User: How does a binder grip a site where hydrophobic side chains and exposed glycines lie among charged groups, many of them positive? The target is the RNA-binding protein KhpA from the Terrabacteria group, and the binder is a nanobody.

Target: MAEVNYENLVIELIKPLVTHPGDVKATSSTEDDKVLVKVKVNQDDLGRVIGKKGRVASAIRTLAHAVAIRQKQNVDIEFSADEESSN

Starting nanobody: QVQLVESGGGLVQPGGSLRLSCAASGSISSFYEMGWYRQAPGEQRESVASMLSREDIDYADSVKGRFTISRDNAKNTVALQMNSLKPEDTAVYYCHAVAYRYGGDLDYWGQGTQVTVSS

Predicted complex (target, then binder):
């Protein structure tokens, strides 16, 4: 089964949602079968990525979890803003 | 530790204007939503305006066209320009901000600022 790049998956889901796609950054770490993806977006885009009551962020997590199940992994995603990229 | 600090409340005649301002003090994560609520004596607290992004703003029907919310993300501040004020707008106005955290949102509230519209 092909290896999944969770960073690229999350970045490609987020880029169409934002006004500063060049500011979208993701890093990931894996320990055993647990994957943590840390995502940073421009401050002006944080509300778009989170959505009202977190609905957009939850949808992104649901898709990532569906992929992780196929890989026998768990994934968690943290969202934050990158103030340095808000130029 | 996060504190929301409101300013700009006061007494104004009907038809007048006020500008409320709210700033976050302390070191904090970015808020994904900021806005204003109000509560008149004996009433439930109600949403007045909320801002998710520059393009996603919700106003209560009773204030549309009279109130304008704006946000300065660099300063973590939000303002409410209140024009054509009516006695019905008399209330305590609360700044509200929401930070997204794994496992649930964190809501932050200011102490409130009194707005009184009276002759």
């Amino acid at each position: 089964m092909a290896e999944v790049n969770y960073e690229n998956l999350v970045i490609e889901l987020i880029k169409p949602l934002v006004t500063h796609p060049g500011d979208v950054k993701a890093t990931s770490s894996t320990e055993d079968d647990k994957v943590l993806v840390k995502v940073k977006v421009n401050q002006d885009d944080l509300g778009r990525v989170i959505g009202k009551k977190g609905r957009v962020a939850s949808a992104i997590r649901t898709l990532a979890h569906a992929v992780a199940i196929r890989q026998k992994q768990n994934v968690d995603i943290e969202f934050s803003a990158d103030e340095e990229s808000s130029n | 530790q996060v504190q929301l600090v409101e300013s700009g409340g006061g007494l104004v005649q009907p038809g007048g204007s006020l500008r409320l301002s709210c700033a976050a003090s302390g070191s904090i994560s970015s808020f994904y939503e900021m806005g204003w609520y109000r509560q008149a004596p004996g009433e439930q607290r109600e949403s007045v305006a909320s801002m998710l992004s520059r393009e996603d703003i919700d106003y209560a029907d009773s204030v549309k066209g009279r109130f304008t919310i704006s946000r300065d993300n660099a300063k973590n501040t939000v303002a409410l320009q209140m024009n054509s004020l009516k006695p019905e707008d008399t209330a305590v106005y609360y700044c509200h901000a929401v930070a997204y955290r794994y496992g649930g949102d964190l809501d932050y509230w200011g102490q409130g600022t009194q707005v009184t519209v009276s002759s």

Advisor: It has to cover the nonpolar surface while giving nearby charges either partners or access to water. All structures and binding effects here are computed, and none has been tested by experiment. Numbering runs sequentially along each chain, without an antibody scheme.

User: The first trial puts tyrosine in place of the binder's Glu55, which forms a salt bridge from CDR2 to target Arg48. What happens?

Advisor: It brings a large predicted loss against the starting design. The variant has no reliable pose, plausibly because a neutral ring cannot replace the charge pairing.

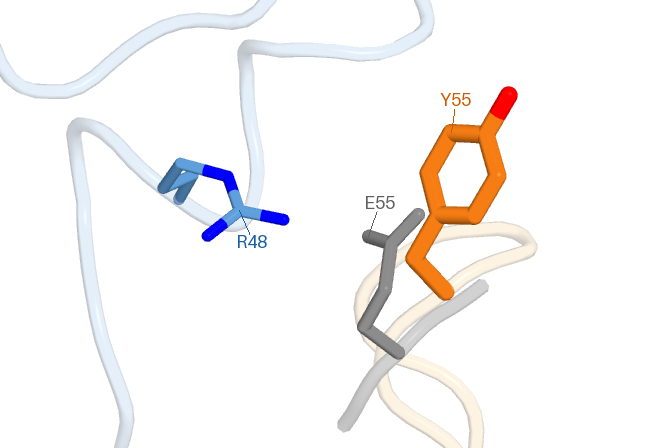
Tyrosine in place of Glu55 near target Arg48, with the old side chain gray, the new one orange and target residues blue. These views use one predicted model apiece and draw its polar contacts as dashes; some don't hold up in repeat predictions, and the text doesn't count them.

User: What about tyrosine in place of Ser53, a CDR2 residue resting against target Arg48?

Advisor: It scores far below the start. Its placement is uncertain, though the ring may be too bulky for this spot.

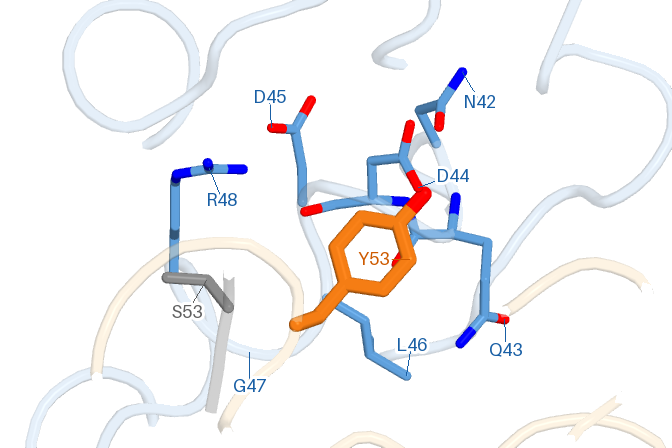
Tyrosine in place of Ser53, overlaid on the earlier pose beside target Asn42 through Arg48.

User: And serine in place of Glu55, the partner of target Arg48?

Advisor: This is a much poorer predicted binder, again without a dependable pose. Both large and small neutral replacements fare badly, suggesting that the negative charge matters.

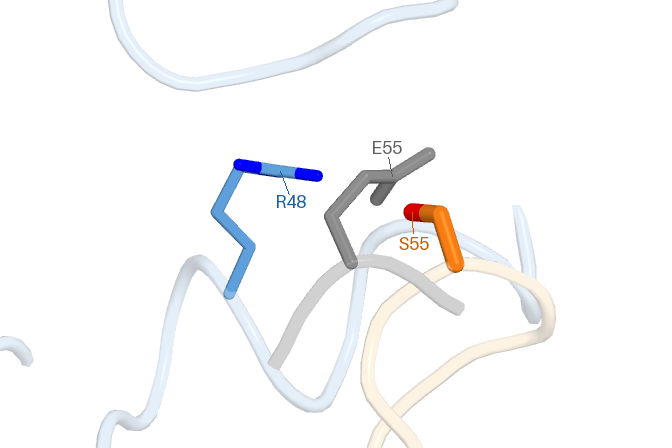
Serine in place of Glu55, with target Arg48.

User: In CDR3, Tyr102 lies against target Asp76. How does phenylalanine do in its place?

Advisor: It scores about level, so the start remains the running best. The new ring only grazes target Arg61 and Glu78, and the hydroxyl seems to contribute little.

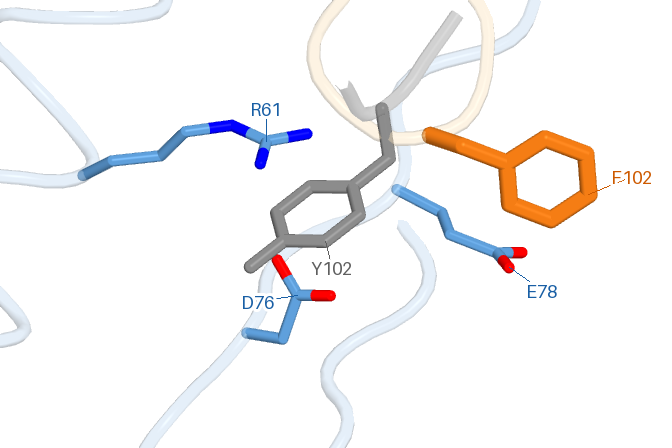
Phenylalanine in place of Tyr102, with target Arg61, Asp76 and Glu78.

User: What about asparagine in place of Asp105, a CDR3 residue with no stable target contact?

Advisor: That gives a large predicted gain and becomes the running best. Asn105 settles against target Lys53 and hydrogen-bonds to its backbone. An amide can donate a hydrogen bond where a carboxylate cannot, which may explain the gain. Meanwhile, binder Tyr100 loses its hydrogen bond to target Arg61, and binder Tyr102 leaves target Asp76.

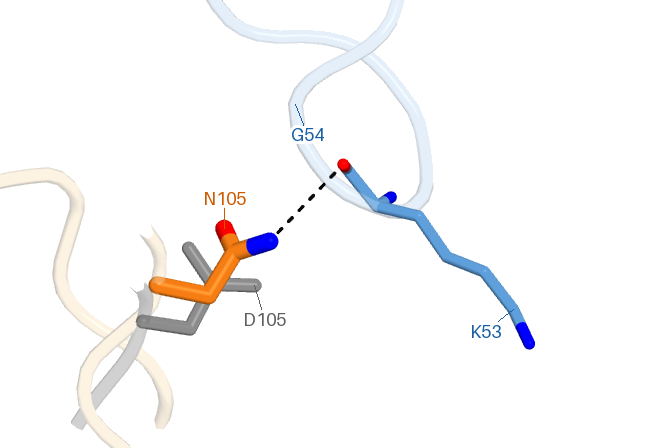
Asparagine in place of Asp105, with target Lys53 and Gly54.

User: With Asn105 kept, what does threonine do in place of Ser53, beside target Arg48?

Advisor: It outperforms the running best in silico and is carried forward. Thr53 touches target Gly47 as well as Arg48. One added methyl probably fills a space too small for tyrosine.

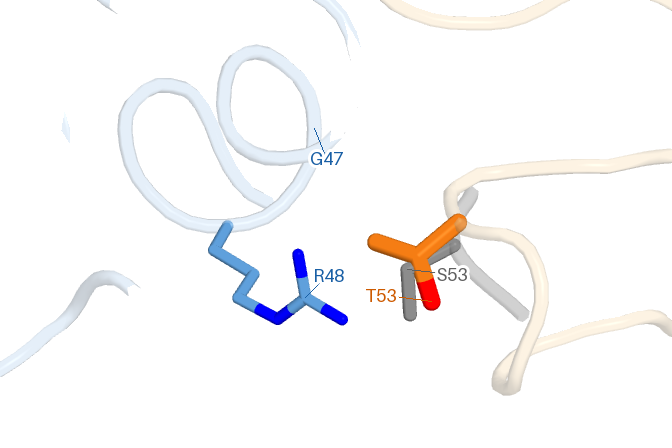
Threonine in place of Ser53, with target Gly47 and Arg48.

User: Phe31 in CDR1 makes a backbone hydrogen bond to target Gln43. What if leucine takes its place?

Advisor: The result is a better predicted binder and the new running best. Leu31 only brushes target Leu46, but binder Ser29 gains a backbone-to-backbone hydrogen bond with target Ala81. The benefit may be indirect, with the smaller side chain letting the loop settle differently.

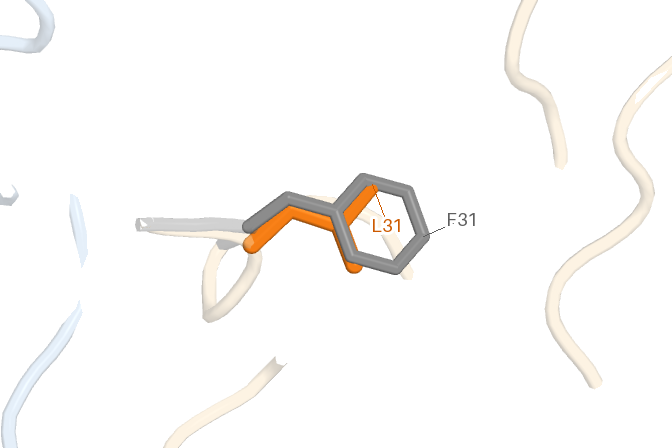
Leucine in place of Phe31, with no target residue near enough to draw.

User: How about phenylalanine in place of Ser29, whose backbone now bonds to target Ala81?

Advisor: It underperforms badly in silico. The backbone bond survives and the ring meets target Glu83, so the contacts do not readily explain the loss.

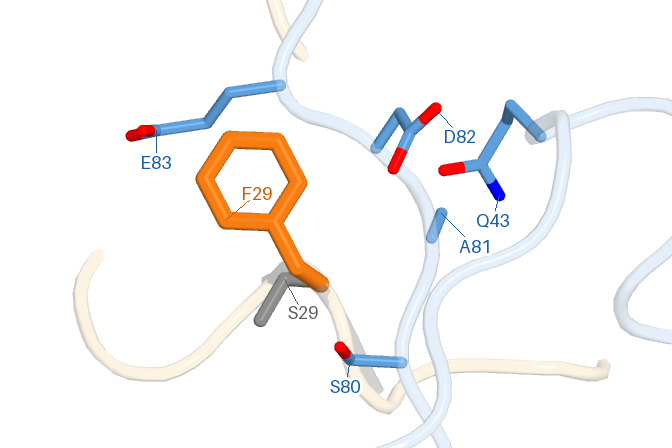
Phenylalanine in place of Ser29, with target Gln43 and Ser80 through Glu83.

User: And glycine in place of Asn105, which bonds to the backbone of target Lys53?

Advisor: The predicted loss is large. Gly105 makes no lasting contact, and binder Tyr100 loses its contact with target Gly54 and a hydrogen bond it had to Ser58, although binder Tyr102 reaches target Arg61. Since aspartate also does worse here, the amide probably helps anchor CDR3.

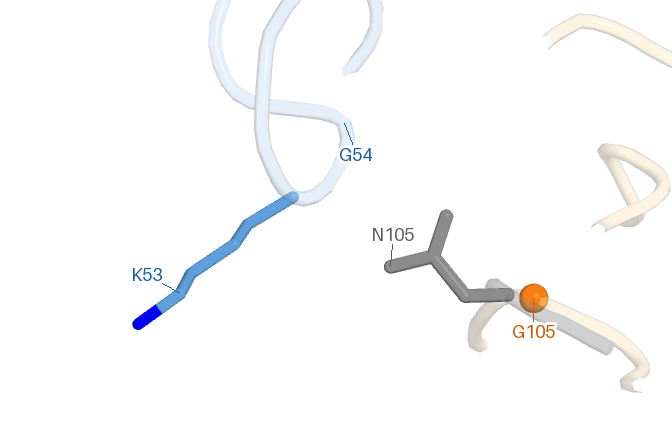
Glycine in place of Asn105, with target Lys53 and Gly54.

User: Tyr100 in CDR3 touches target Ile50, Gly54, Ala57, Arg61 and Phe79, and hydrogen-bonds to Ser58. What does serine do in its place?

Advisor: It scores far below the running best. Ser100 reaches only target Ile50, and binder Asn105 loses its bond to target Lys53. The ring apparently both covers this largely nonpolar patch and steadies the loop.

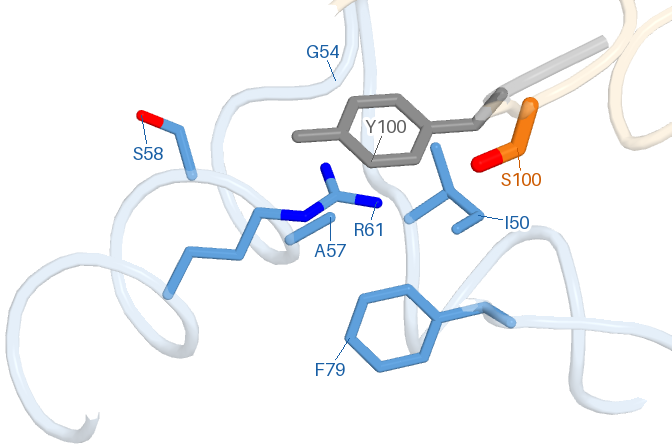
Serine in place of Tyr100, with target Ile50, Gly54, Ala57, Ser58, Arg61 and Phe79.

User: What about tryptophan in place of Tyr32, the CDR1 residue lying on target Leu46 and Ile50?

Advisor: It makes a much poorer predicted binder. No trustworthy pose emerges, but the larger ring system may not fit where tyrosine does.

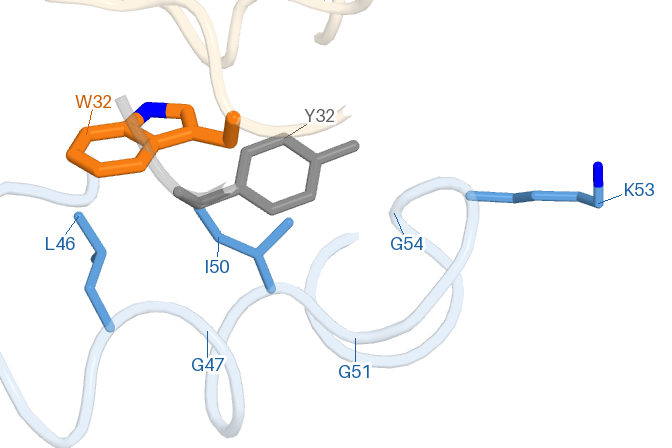
Tryptophan in place of Tyr32, with target Leu46, Ile50 and their neighbors.

User: Suppose aspartate goes in place of Ser29, the backbone partner of target Ala81?

Advisor: Predicted binding is essentially unchanged, and serine stays. Asp29 keeps the backbone bond and touches target Ser80. Given the phenylalanine result, small polar side chains seem easier to accommodate here.

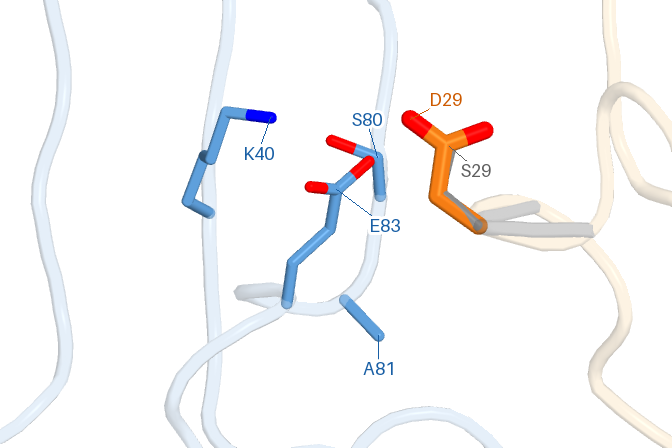
Aspartate in place of Ser29, with target Lys40, Ser80, Ala81 and Glu83.

User: Gly103 in CDR3 just skims target Arg61. How does aspartate fare in its place?

Advisor: The swap causes a large predicted loss. Asp103 finds no steady partner, binder Tyr100 loses its hold on target Ser58 and Arg61, and binder Asn105 loses its bond to target Lys53. Glycine may permit a loop shape that supports those contacts.

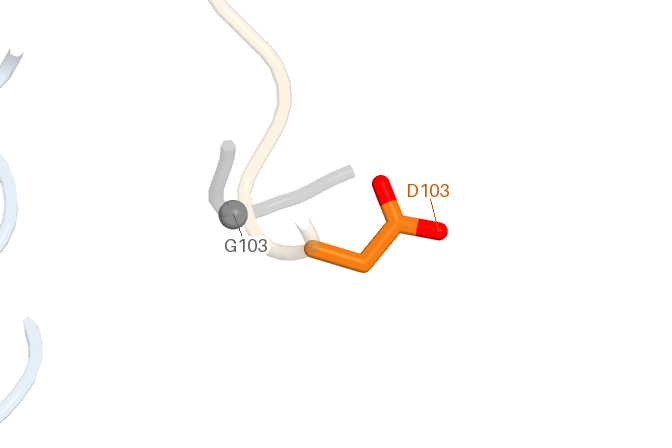
Aspartate in place of Gly103, with the old binder overlaid on the new pose and no target residue near enough to draw.

User: And arginine in place of Tyr32, against target Leu46 and Ile50?

Advisor: It underperforms heavily in silico, with no settled pose. A flexible, positive side chain probably suits neither those hydrophobic residues nor the target's nearby lysines.

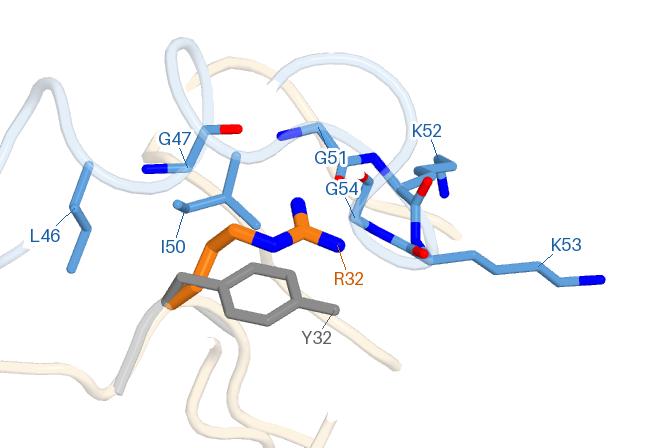
Arginine in place of Tyr32, overlaid on the earlier pose near target Leu46, Ile50, Lys52 and Lys53.

User: What about leucine in place of Gly103, at the edge of target Arg61?

Advisor: It scores below the running best, though less severely than aspartate. Leu103 makes no stable contact, while binder Tyr102 regains target Asp76. With both charged and nonpolar replacements losing, glycine's backbone freedom is the likelier asset.

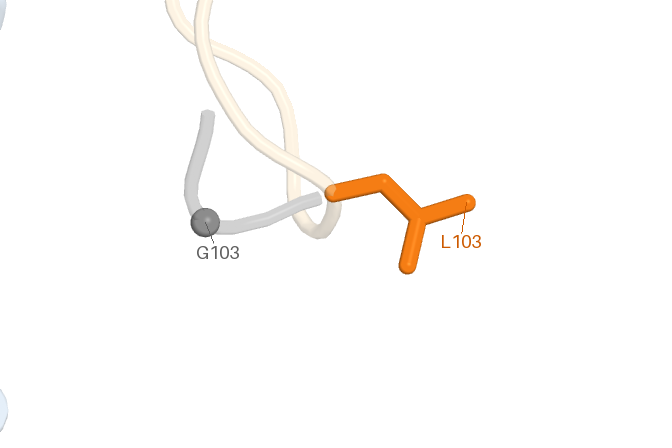
Leucine in place of Gly103, with the old binder overlaid on the new pose and no target residue near enough to draw.

User: Ser30 in CDR1 now lightly touches target Leu46, Phe79 and Ser80. What does threonine do in its place?

Advisor: The two score about the same, so serine stays. Thr30 makes the same glancing contacts, and its methyl seems to add little.

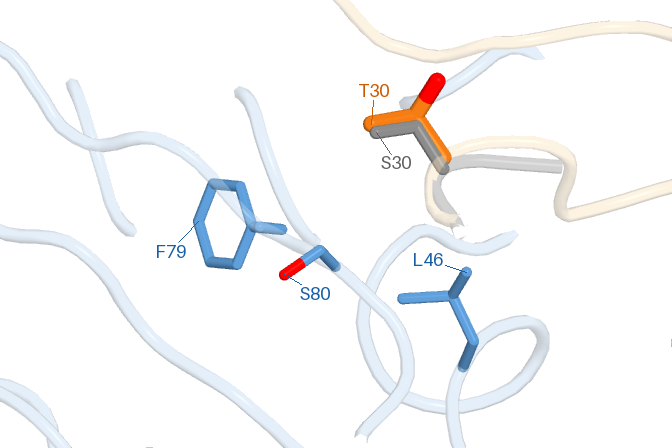
Threonine in place of Ser30, with target Leu46, Phe79 and Ser80.

User: Which design is best overall?

Advisor: The one with leucine in place of Phe31, threonine in place of Ser53 and asparagine in place of Asp105. It is a far better predicted binder than the start, and its interface is modeled with confidence.

Final nanobody: QVQLVESGGGLVQPGGSLRLSCAASGSISSLYEMGWYRQAPGEQRESVASMLTREDIDYADSVKGRFTISRDNAKNTVALQMNSLKPEDTAVYYCHAVAYRYGGNLDYWGQGTQVTVSS

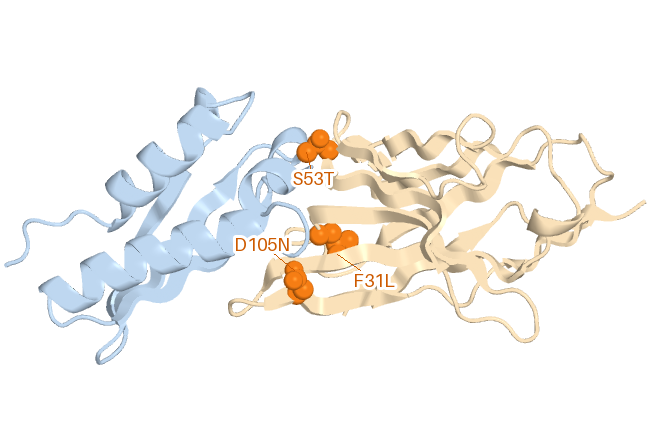
The final complex, with the target pale blue, the binder pale orange and the changed side chains as orange spheres.

User: What does this target want from a binder?

Advisor: The predictions favor a pair of tyrosines on the hydrophobic surface: binder Tyr32 on target Leu46 and Ile50, and binder Tyr100 on the patch around target Ile50, Ala57 and Phe79. In CDR3 they also favor an amide at 105 to bond with the backbone of target Lys53, and glycine at 103.

Around this core, the model pairs opposite charges. Binder Glu55 meets target Arg48, binder Asp56 and Asp58 meet target Lys52, and binder Arg54 meets target Asp44, though only Glu55 is probed by swaps. Threonine is preferred at binder position 53 and leucine at 31, while a small polar residue suits 29, whose backbone pairs with target Ala81.

Conservative swaps at binder positions 30 and 102 make little predicted difference. The predictions argue against removing the charge at 55, placing rings at 29 or 53, using tryptophan or arginine at 32, shrinking 100 or 105, and adding a side chain at 103.